# Designing an antibody against GTP pyrophosphokinase

The target is a GTP pyrophosphokinase from the Terrabacteria group, possibly a single domain of it. The site is a patch of helices and adjoining loops, and the binder is an antibody Fv.

Target sequence: MIYTTLTKEALKIAYEAHKEQLDKSGLPYIFHPFYLASKMKGEYSICVALLHGVVEDSNYTINDLIGAGFLLEVIEAIRMLIYSKDSLYFDYIKEIKNNMLAAIVKIEDLKHNSDLTRLNQITIRG

Starting design: VH: QVQLVESGGGVVQPGRSLRLSCASSGFTFSSYEMHWVRQPPGKGLEWVAFIRFDGDKKYYSDSVKGRFTISRDNSKNTVYLQMNSLRAEDTALYYCARDTIDKSGYVYFDYWGQGTLVTVSS VL: EIVLTQSPSSLSASVQDRVTITCRASQVISKNLAWFQQKPGKAPKLLIYAASTLQSGVPSRFRGSGSGTDFTLTISSLQPEDFATYYCQQTLKFPFTFGGGTKVDIK

Here is the predicted structure of the unmutated complex.
């Protein structure tokens, strides 16, 4: 992972936002954005990966990201990921395809969420 | 019915201080970020300051940084602007404005007060 | 800081004319732009946010367009109550700067 002033700031924000959160398997949720960031090859995609859940899953706001100095490309990608959750699946896919940073992060997000090796065993309930 | 009411304006000499208040009602004040915007007589709008919903972060325009302090008291639904070392160029109508973010994450100022006039004259 | 240049600075138009006001940003701001109407002695009123989204309660004759650096506010059929000054504002970076305003006079 590339360490720049912005990726370090994104990493601190993601840690503070998620440090007490757990994933579905009971593991620290912060491993998810860190794992996604490890798959990213550029400063902007690392920032988007680290920050993609911060606004919707914590008390951080878009104004916090603006105030921290994140660039237009990063903020727009994060908006795309937030906005698409409220849309129909087809509209969601169209919006993601229009933003390369959002698309790259979403692809890795879907891969990581479907990785059965990090989930508890699948529970069959009657 | 969202309402914002500014008060505390007046006529003061250069170098003096003044404290503005903006009382709010009709919404959950502690959930909203707030701004001050000023307008010199006959001129355009100038953004002045921002305060986070919990008071934890504050940002200022360069023209007021180090002289003005924004604050809030969420128990009184009020935002404040402490204006120190006032100058003639600070003469303006001062508005408070509510920041909101739509579900697509875009920021906008949906409600404004009617303003309170600050006149700094030597 | 991001500078917004509005043009024209003033215009005169007749009732039912189509009026177009432009706002140009000194750097790319995507859709991080709002339009306000201000009548004499009144606070600004939000018309449009996110460049093209009409605020609730604003008449449909107001339309915002553009993305990036060049933005337009259009009033499709000017009404007597539209006599006002119009401001654009960017919301990408602090300070959230405003344009210099466009005064619309009804003839």
């Amino acid at each position: 992972m590339i360490y720049t002033t912005l990726t370090k700031e994104a990493l601190k924000i993601a840690y503070e936002a998620h440090k007490e959160q757990l994933d579905k398997s009971g593991l620290p949720y912060i491993f998810h954005p860190f794992y996604l960031a490890s798959k990213m090859k550029g400063e902007y995609s690392i920032c988007v990966a680290l920050l993609h859940g911060v606004v919707e899953d914590s008390n951080y706001t878009i104004n916090d990201l603006i105030g921290a100095g994140f660039l237009l490309e990063v903020i727009e990608a994060i908006r795309m990921l937030i906005y698409s959750k409220d849309s129909l699946y087809f509209d969601y896919i169209k919006e993601i395809k229009n933003n390369m940073l959002a698309a790259i992060v979403k692809i890795e997000d879907l891969k990581h969420n479907s990785d059965l090796t990090r989930l508890n065993q699948i529970t069959i309930r009657g | 019915q969202v309402q914002l009411v500014e008060s505390g304006g007046g006529v003061v000499q250069p170098g003096r201080s003044l404290r503005l208040s903006c009382a709010s009602s009709g919404f959950t004040f502690s959930s909203y970020e707030m701004h001050w915007v000023r307008q010199p007589p006959g001129k355009g709008l100038e953004w002045v300051a921002f305060i986070r919903f919990d008071g934890d972060k504050k940002y200022y325009s360069d023209s007021v940084k180090g002289r003005f302090t924004i604050s809030r008291d969420n128990s009184k639904n009020t935002v404040y602007l402490q204006m120190n070392s006032l100058r003639a160029e600070d003469t303006a109508l001062y508005y408070c404005a509510r920041d909101t973010i739509d579900k697509s994450g875009y920021v906008y100022f949906d409600y404004w007060g009617q303003g309170t006039l600050v006149t700094v004259s030597s | 800081e991001i500078v917004l240049t509005q043009s024209p600075s003033s215009l005169s138009a007749s009732v039912q004319d189509r009026v177009t006001i432009t706002c140009r940003a000194s750097q790319v701001i995507s859709k991080n732009l709002a339009w306000f109407q201000q009548k004499p002695g009144k606070a600004p009123k939000l018309l449009i946010y996110a460049a093209s989204t009409l605020q609730s309660g604003v008449p449909s004759r107001f339309r915002g367009s553009g993305s990036g650096t060049d933005f337009t506010l259009t009033i499709s059929s000017l009404q007597p109550e539209d006599f006002a000054t119009y401001y654009c504002q960017q919301t990408l970076k602090f300070p959230f700067t405003f344009g210099g305003g466009t005064k619309v006079d009804i003839k």

Every structure here is a model, and every binding outcome is a prediction rather than a measurement. Numbering is sequential along each chain. Binder residues are labelled heavy or light, and all others belong to the target.

At the start, the heavy chain meets a polar stretch of the target (Asn59, Thr61, Asn63 and Asp64), while the light chain covers nonpolar Ile66 and Leu72. Both reach Arg79. Each variant is compared with its parent, the best design so far.

1. Light p.Ser30Lys with light p.Phe96Tyr gives a far poorer predicted binder. Light Lys30 lies against Leu72 as the serine did, but light Tyr96 trades packing against Ile66 for a hydrogen bond to Asn63, and the pose shifts. A new polar contact may not repay the loss of a nonpolar one.

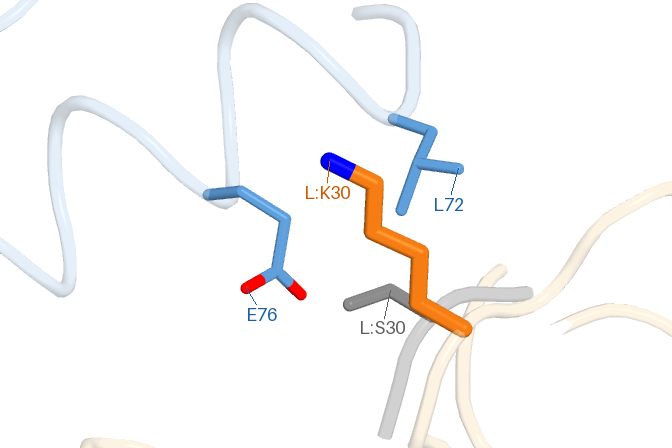
Light p.Ser30Lys beside target Leu72 and Glu76, with the old side chain gray, the new one orange and target residues blue. Only one of the repeated predictions is pictured each time, with dashes for its possible hydrogen bonds; a bond that most other predictions lack is treated as absent in the text.

2. Heavy p.Glu33Asn and heavy p.Asp99Asn are predicted to diminish binding sharply. In the parent, both acids hydrogen-bond to Asn63, and heavy Glu33 also bonds to Thr61. The variant has no reliable placement, perhaps because neutral amides accept hydrogen bonds less strongly than carboxylates.

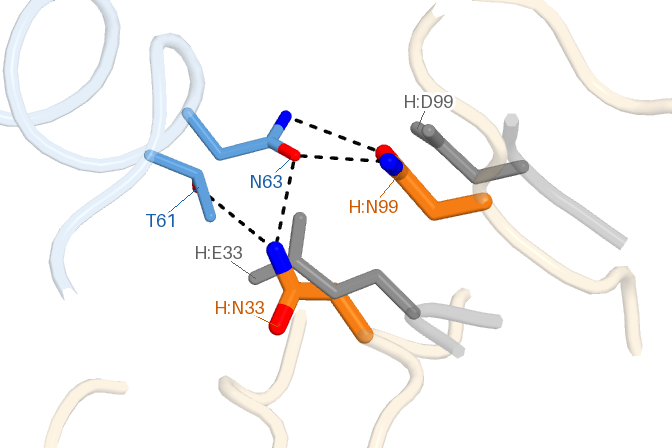
Heavy p.Glu33Asn and p.Asp99Asn near target Thr61 and Asn63.

3. With heavy p.Asp99Leu and heavy p.Ile101Leu, the design is a much poorer predicted binder. Heavy Ile101 only grazes Ile62 in the parent, whereas heavy Asp99 makes a hydrogen bond to Asn63 that leucine's side chain cannot. That is the likelier cost, though the new pose is uncertain.

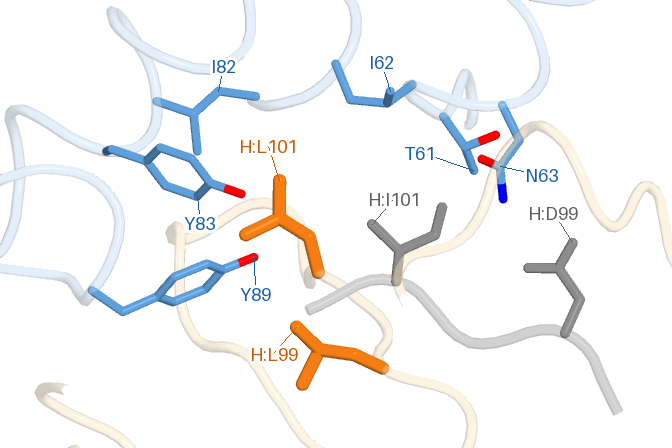
Heavy p.Asp99Leu and p.Ile101Leu with target residues including Thr61, Ile62 and Asn63.

4. Heavy p.Arg52Thr plus heavy p.Phe53Ser is predicted to diminish binding greatly. The arginine forms a salt bridge with Asp64 and bonds to the Asn59 backbone, while the ring rests on Asn59 and Thr61. Short, neutral side chains probably cannot fill these roles, and no convincing complex emerges.

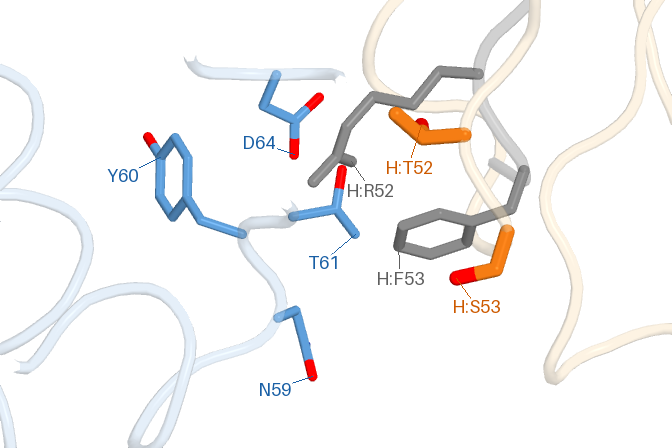
Heavy p.Arg52Thr and p.Phe53Ser near target Asn59, Tyr60, Thr61 and Asp64.

5. Heavy p.Glu33Asp with heavy p.Phe53Tyr makes a better predicted binder, which becomes the parent. The shorter acid keeps the Asn63 hydrogen bond, lets go of Thr61 and no longer sits near Asp64, plausibly easing charge repulsion. The tyrosine exchanges ring packing for a hydrogen bond to the Asn59 backbone, which heavy Arg52 releases. Light Phe94 also loses contact with Asn63. Either replacement could account for the gain.

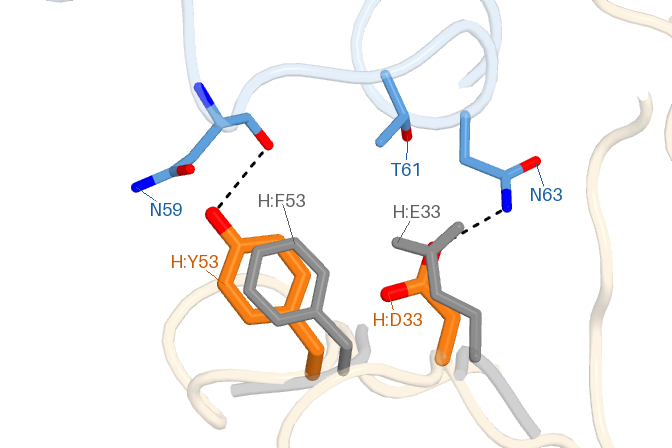
Heavy p.Glu33Asp and p.Phe53Tyr beside target Asn59, Thr61 and Asn63.

6. Light p.Ser30Met and light p.Asn32Gln yield a far poorer predicted binder. The parent's serine sits against Leu72 and Glu76, and its asparagine hydrogen-bonds to Arg79. Longer side chains may fit badly here, but there is no dependable pose to confirm it.

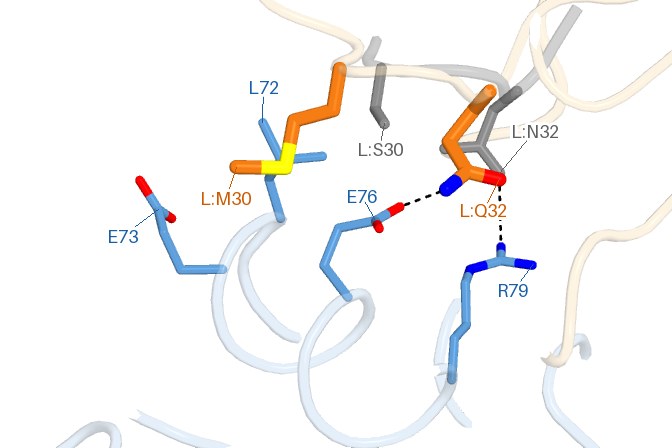
Light p.Ser30Met and p.Asn32Gln near target Leu72, Glu73, Glu76 and Arg79.

7. Heavy p.Asp54Ser and light p.Leu92Ser are predicted to boost binding, and both carry forward. Heavy position 54 has no lasting target contact before or after. Light Ser92 only brushes Ile66 and Leu72, where leucine packed against the latter. Elsewhere, heavy Tyr59 gains a hydrogen bond to the Gly67 backbone, so the benefit may be indirect. The replaced residues' own contacts do not explain it.

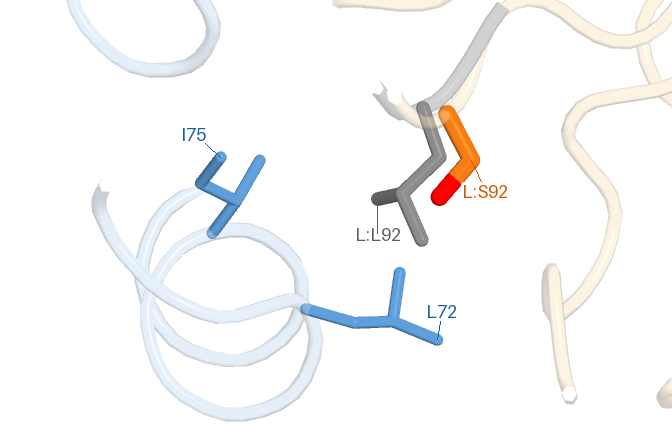
Light p.Leu92Ser beside target Leu72 and Ile75.

8. The variant with heavy p.Asp99Gly and heavy p.Tyr106Lys is a much poorer predicted binder. It removes the acid that bonds to Asn63 and the tyrosine that bonds to Glu76 and leans on Arg79. Lysine might also repel Arg79, although the variant's placement is unresolved.

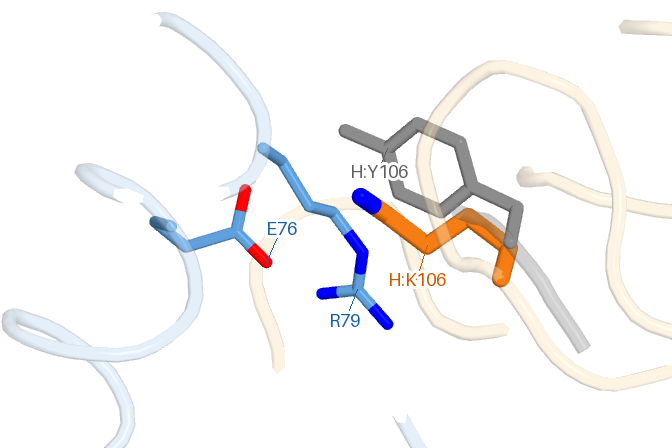
Heavy p.Tyr106Lys, overlaid on the parent's pose, near target Glu76 and Arg79.

9. Heavy p.Tyr59Phe with light p.Lys93Arg leaves predicted binding about the same, so the parent stays. The ring still covers Gly67 but loses its hydrogen bond there. Light Arg93 bonds to the Phe70 backbone, where lysine only skimmed Ile66. These changes may cancel, or both may matter little.

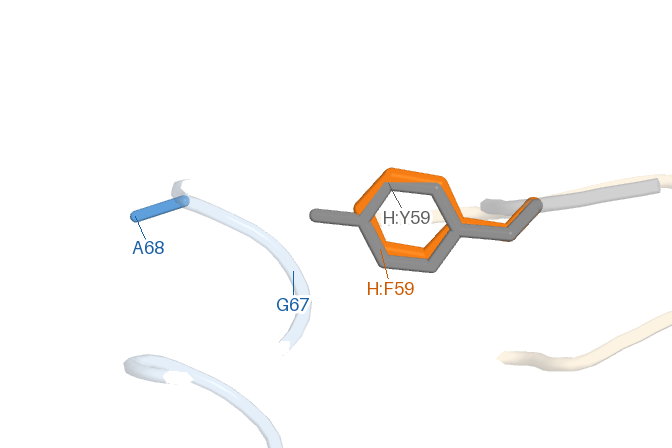
Heavy p.Tyr59Phe beside target Gly67 and Ala68.

10. Heavy p.Asp33Ser and heavy p.Val107Gln are predicted to diminish binding severely. An acid that bonds to Asn63 is lost, and a larger, polar residue replaces a valine in faint contact with Ile62 and Asn63. Without a trustworthy pose, disruption around Asn63 is only a plausible explanation.

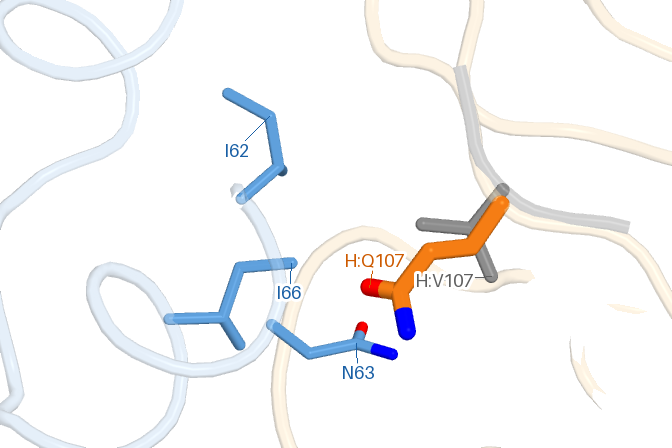
Heavy p.Val107Gln, overlaid on the parent's pose, near target Ile62, Asn63 and Ile66.

11. Heavy p.Thr100Ser with heavy p.Ser104Lys gives a better predicted binder and a new parent. Heavy position 100 makes no steady contact either way. Where heavy Ser104 hardly reached Arg79 and Ile82, lysine hydrogen-bonds to their backbones and lies along Ile82. Its long stem and terminal amine seem suited to this surface, and the pair succeeds even though heavy Tyr106 loses its bond to Glu76.

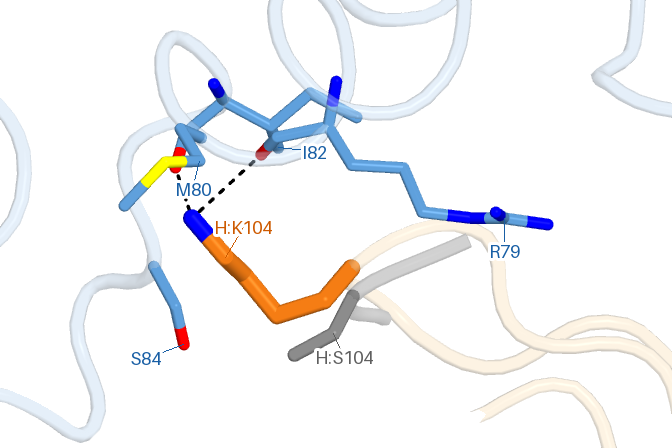
Heavy p.Ser104Lys near target Arg79, Met80, Ile82 and Ser84.

12. Combining heavy p.Arg52Tyr and heavy p.Lys104Tyr produces a far poorer predicted binder. Heavy Tyr52 touches Asp64 and bonds to the Asn59 backbone, while the Asp64 salt bridge passes to heavy Lys57. Heavy Tyr104 packs against Ile82 and Tyr83 and bonds to Arg79 through its own backbone, but the Ile82 hydrogen bond is gone. Aromatic contacts apparently do not compensate for the positive side chains removed.

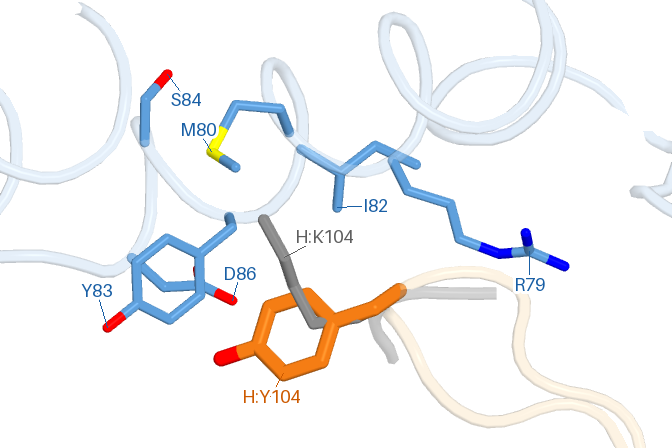
Heavy p.Lys104Tyr with target residues including Arg79, Ile82, Tyr83 and Asp86.

13. Heavy p.Arg52Pro and heavy p.Tyr106Asp are predicted to diminish binding greatly. Proline scarcely reaches Asp64 and forms no salt bridge, and aspartate swaps packing against Arg79 for a hydrogen bond to Tyr83. Neighboring residues gain some packing, but the parent's links from heavy Ile101 to Thr61, heavy Lys103 to Asp86 and heavy Lys104 to the Arg79 backbone disappear.

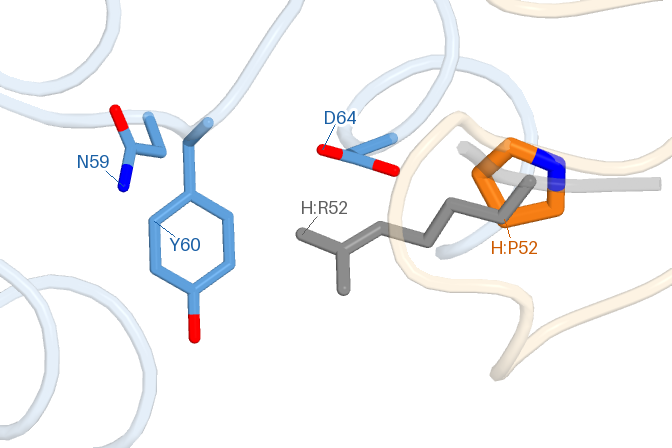
Heavy p.Arg52Pro near target Asn59, Tyr60 and Asp64.

14. With heavy p.Asp33Asn and heavy p.Tyr53Leu, the variant is a much poorer predicted binder. Their respective hydrogen bonds to Asn63 and the Asn59 backbone give way to glancing contacts, although the heavy Lys104 backbone gains a bond to Arg79. Asparagine nearly matches aspartate in size, which hints that charge matters at heavy position 33.

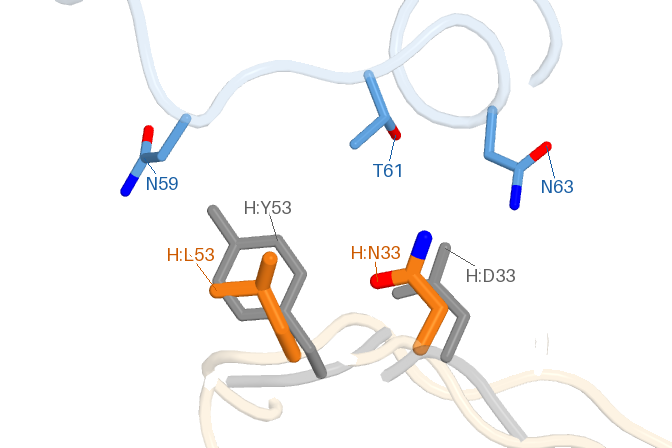
Heavy p.Asp33Asn and p.Tyr53Leu beside target Asn59, Thr61 and Asn63.

15. Heavy p.Tyr106Ser plus light p.Phe96Thr is predicted to diminish binding steeply. The serine keeps little of the ring's contact with Arg79, and the threonine leaves Ile66. Packing gained at Ile62 and Asn63 comes with losses at Thr61, Gly67 and Ile82. Small side chains probably leave the interface underfilled.

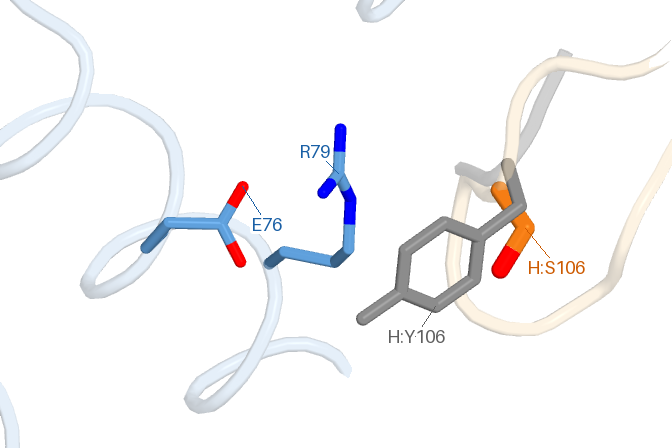
Heavy p.Tyr106Ser near target Glu76 and Arg79.

16. Heavy p.Asp33Leu with light p.Ser92Trp makes a far poorer predicted binder. Leucine cannot keep the Asn63 hydrogen bond, and tryptophan may crowd the spot where serine lightly meets Ile66 and Leu72. The complex is too uncertain to distinguish these possibilities.

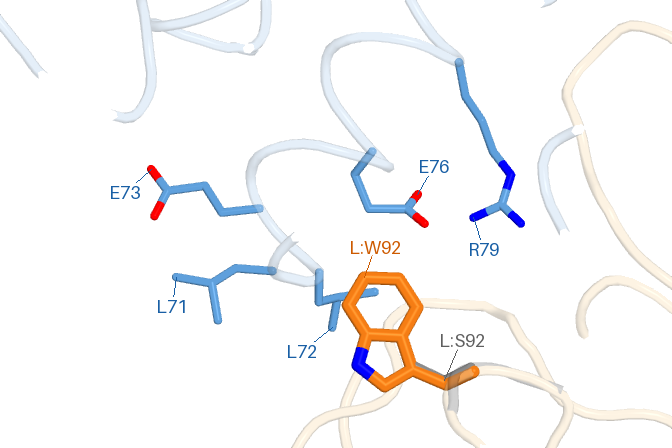
Light p.Ser92Trp, overlaid on the parent's pose, with target residues including Leu72, Glu76 and Arg79.

17. Heavy p.Tyr59Lys and light p.Thr91Tyr are predicted to diminish binding sharply. Their own contacts do not explain this: lysine keeps the packing and hydrogen bond at Gly67, and light position 91 still just grazes Ile66. The cost may lie elsewhere, as light Phe96 leaves Ile66, heavy Ile101 leaves Thr61, and heavy Lys103 loses its salt bridge to Asp86.

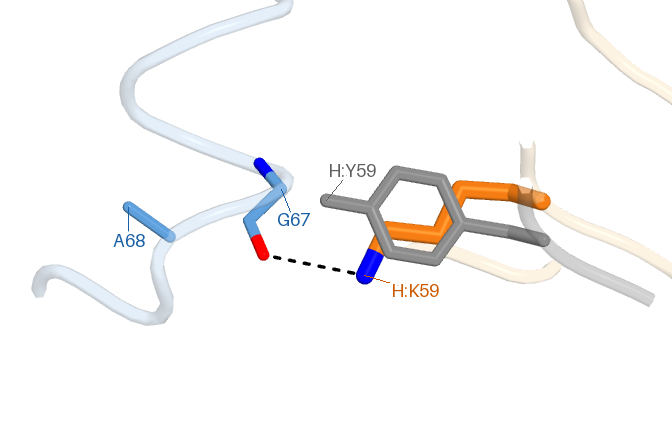
Heavy p.Tyr59Lys beside target Gly67 and Ala68.

The best design overall is variant 11, a far better predicted binder than the start, with a confidently modelled interface. It carries heavy p.Glu33Asp, p.Phe53Tyr, p.Asp54Ser, p.Thr100Ser and p.Ser104Lys, together with light p.Leu92Ser.

Final design: VH: QVQLVESGGGVVQPGRSLRLSCASSGFTFSSYDMHWVRQPPGKGLEWVAFIRYSGDKKYYSDSVKGRFTISRDNSKNTVYLQMNSLRAEDTALYYCARDSIDKKGYVYFDYWGQGTLVTVSS VL: EIVLTQSPSSLSASVQDRVTITCRASQVISKNLAWFQQKPGKAPKLLIYAASTLQSGVPSRFRGSGSGTDFTLTISSLQPEDFATYYCQQTSKFPFTFGGGTKVDIK

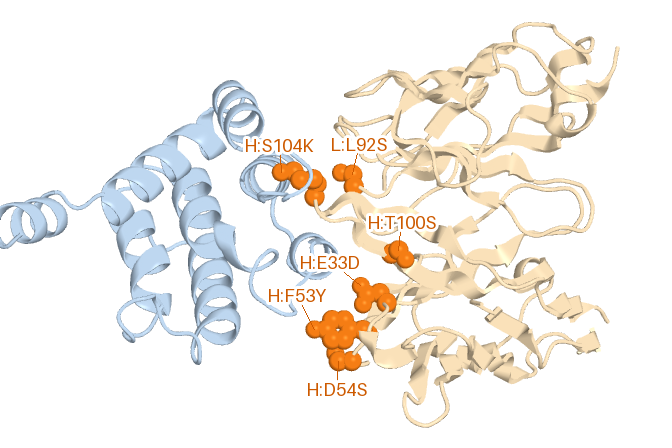
The whole final complex, with the target pale blue, the binder pale orange and side chains that differ from the start as orange spheres.

Because the replacements come in pairs, the preference at any one position is an inference. Along the target's polar stretch, the predictions favor aspartates at heavy positions 33 and 99 bonding to Asn63, with heavy Phe50 packed against it. They also favor heavy Arg52 opposite Asp64 and a hydrogen-bonding ring, heavy Tyr53, at the Asn59 backbone.

Farther along, the favored design has long, positive side chains: heavy Lys103 pairs with Asp86, and heavy Lys104 reaches the backbones of Arg79 and Ile82. Aromatic rings supply much of the packing, with heavy Tyr106 on Arg79, light Phe94 and light Phe96 on Ile66, and tyrosine or perhaps phenylalanine at heavy position 59 over Gly67. Compact polar residues suit light positions 30, 32 and 92.

The predictions disfavor designs that remove the acids facing Asn63, give up heavy Arg52, strip out the packing rings or add bulk at those compact light-chain positions.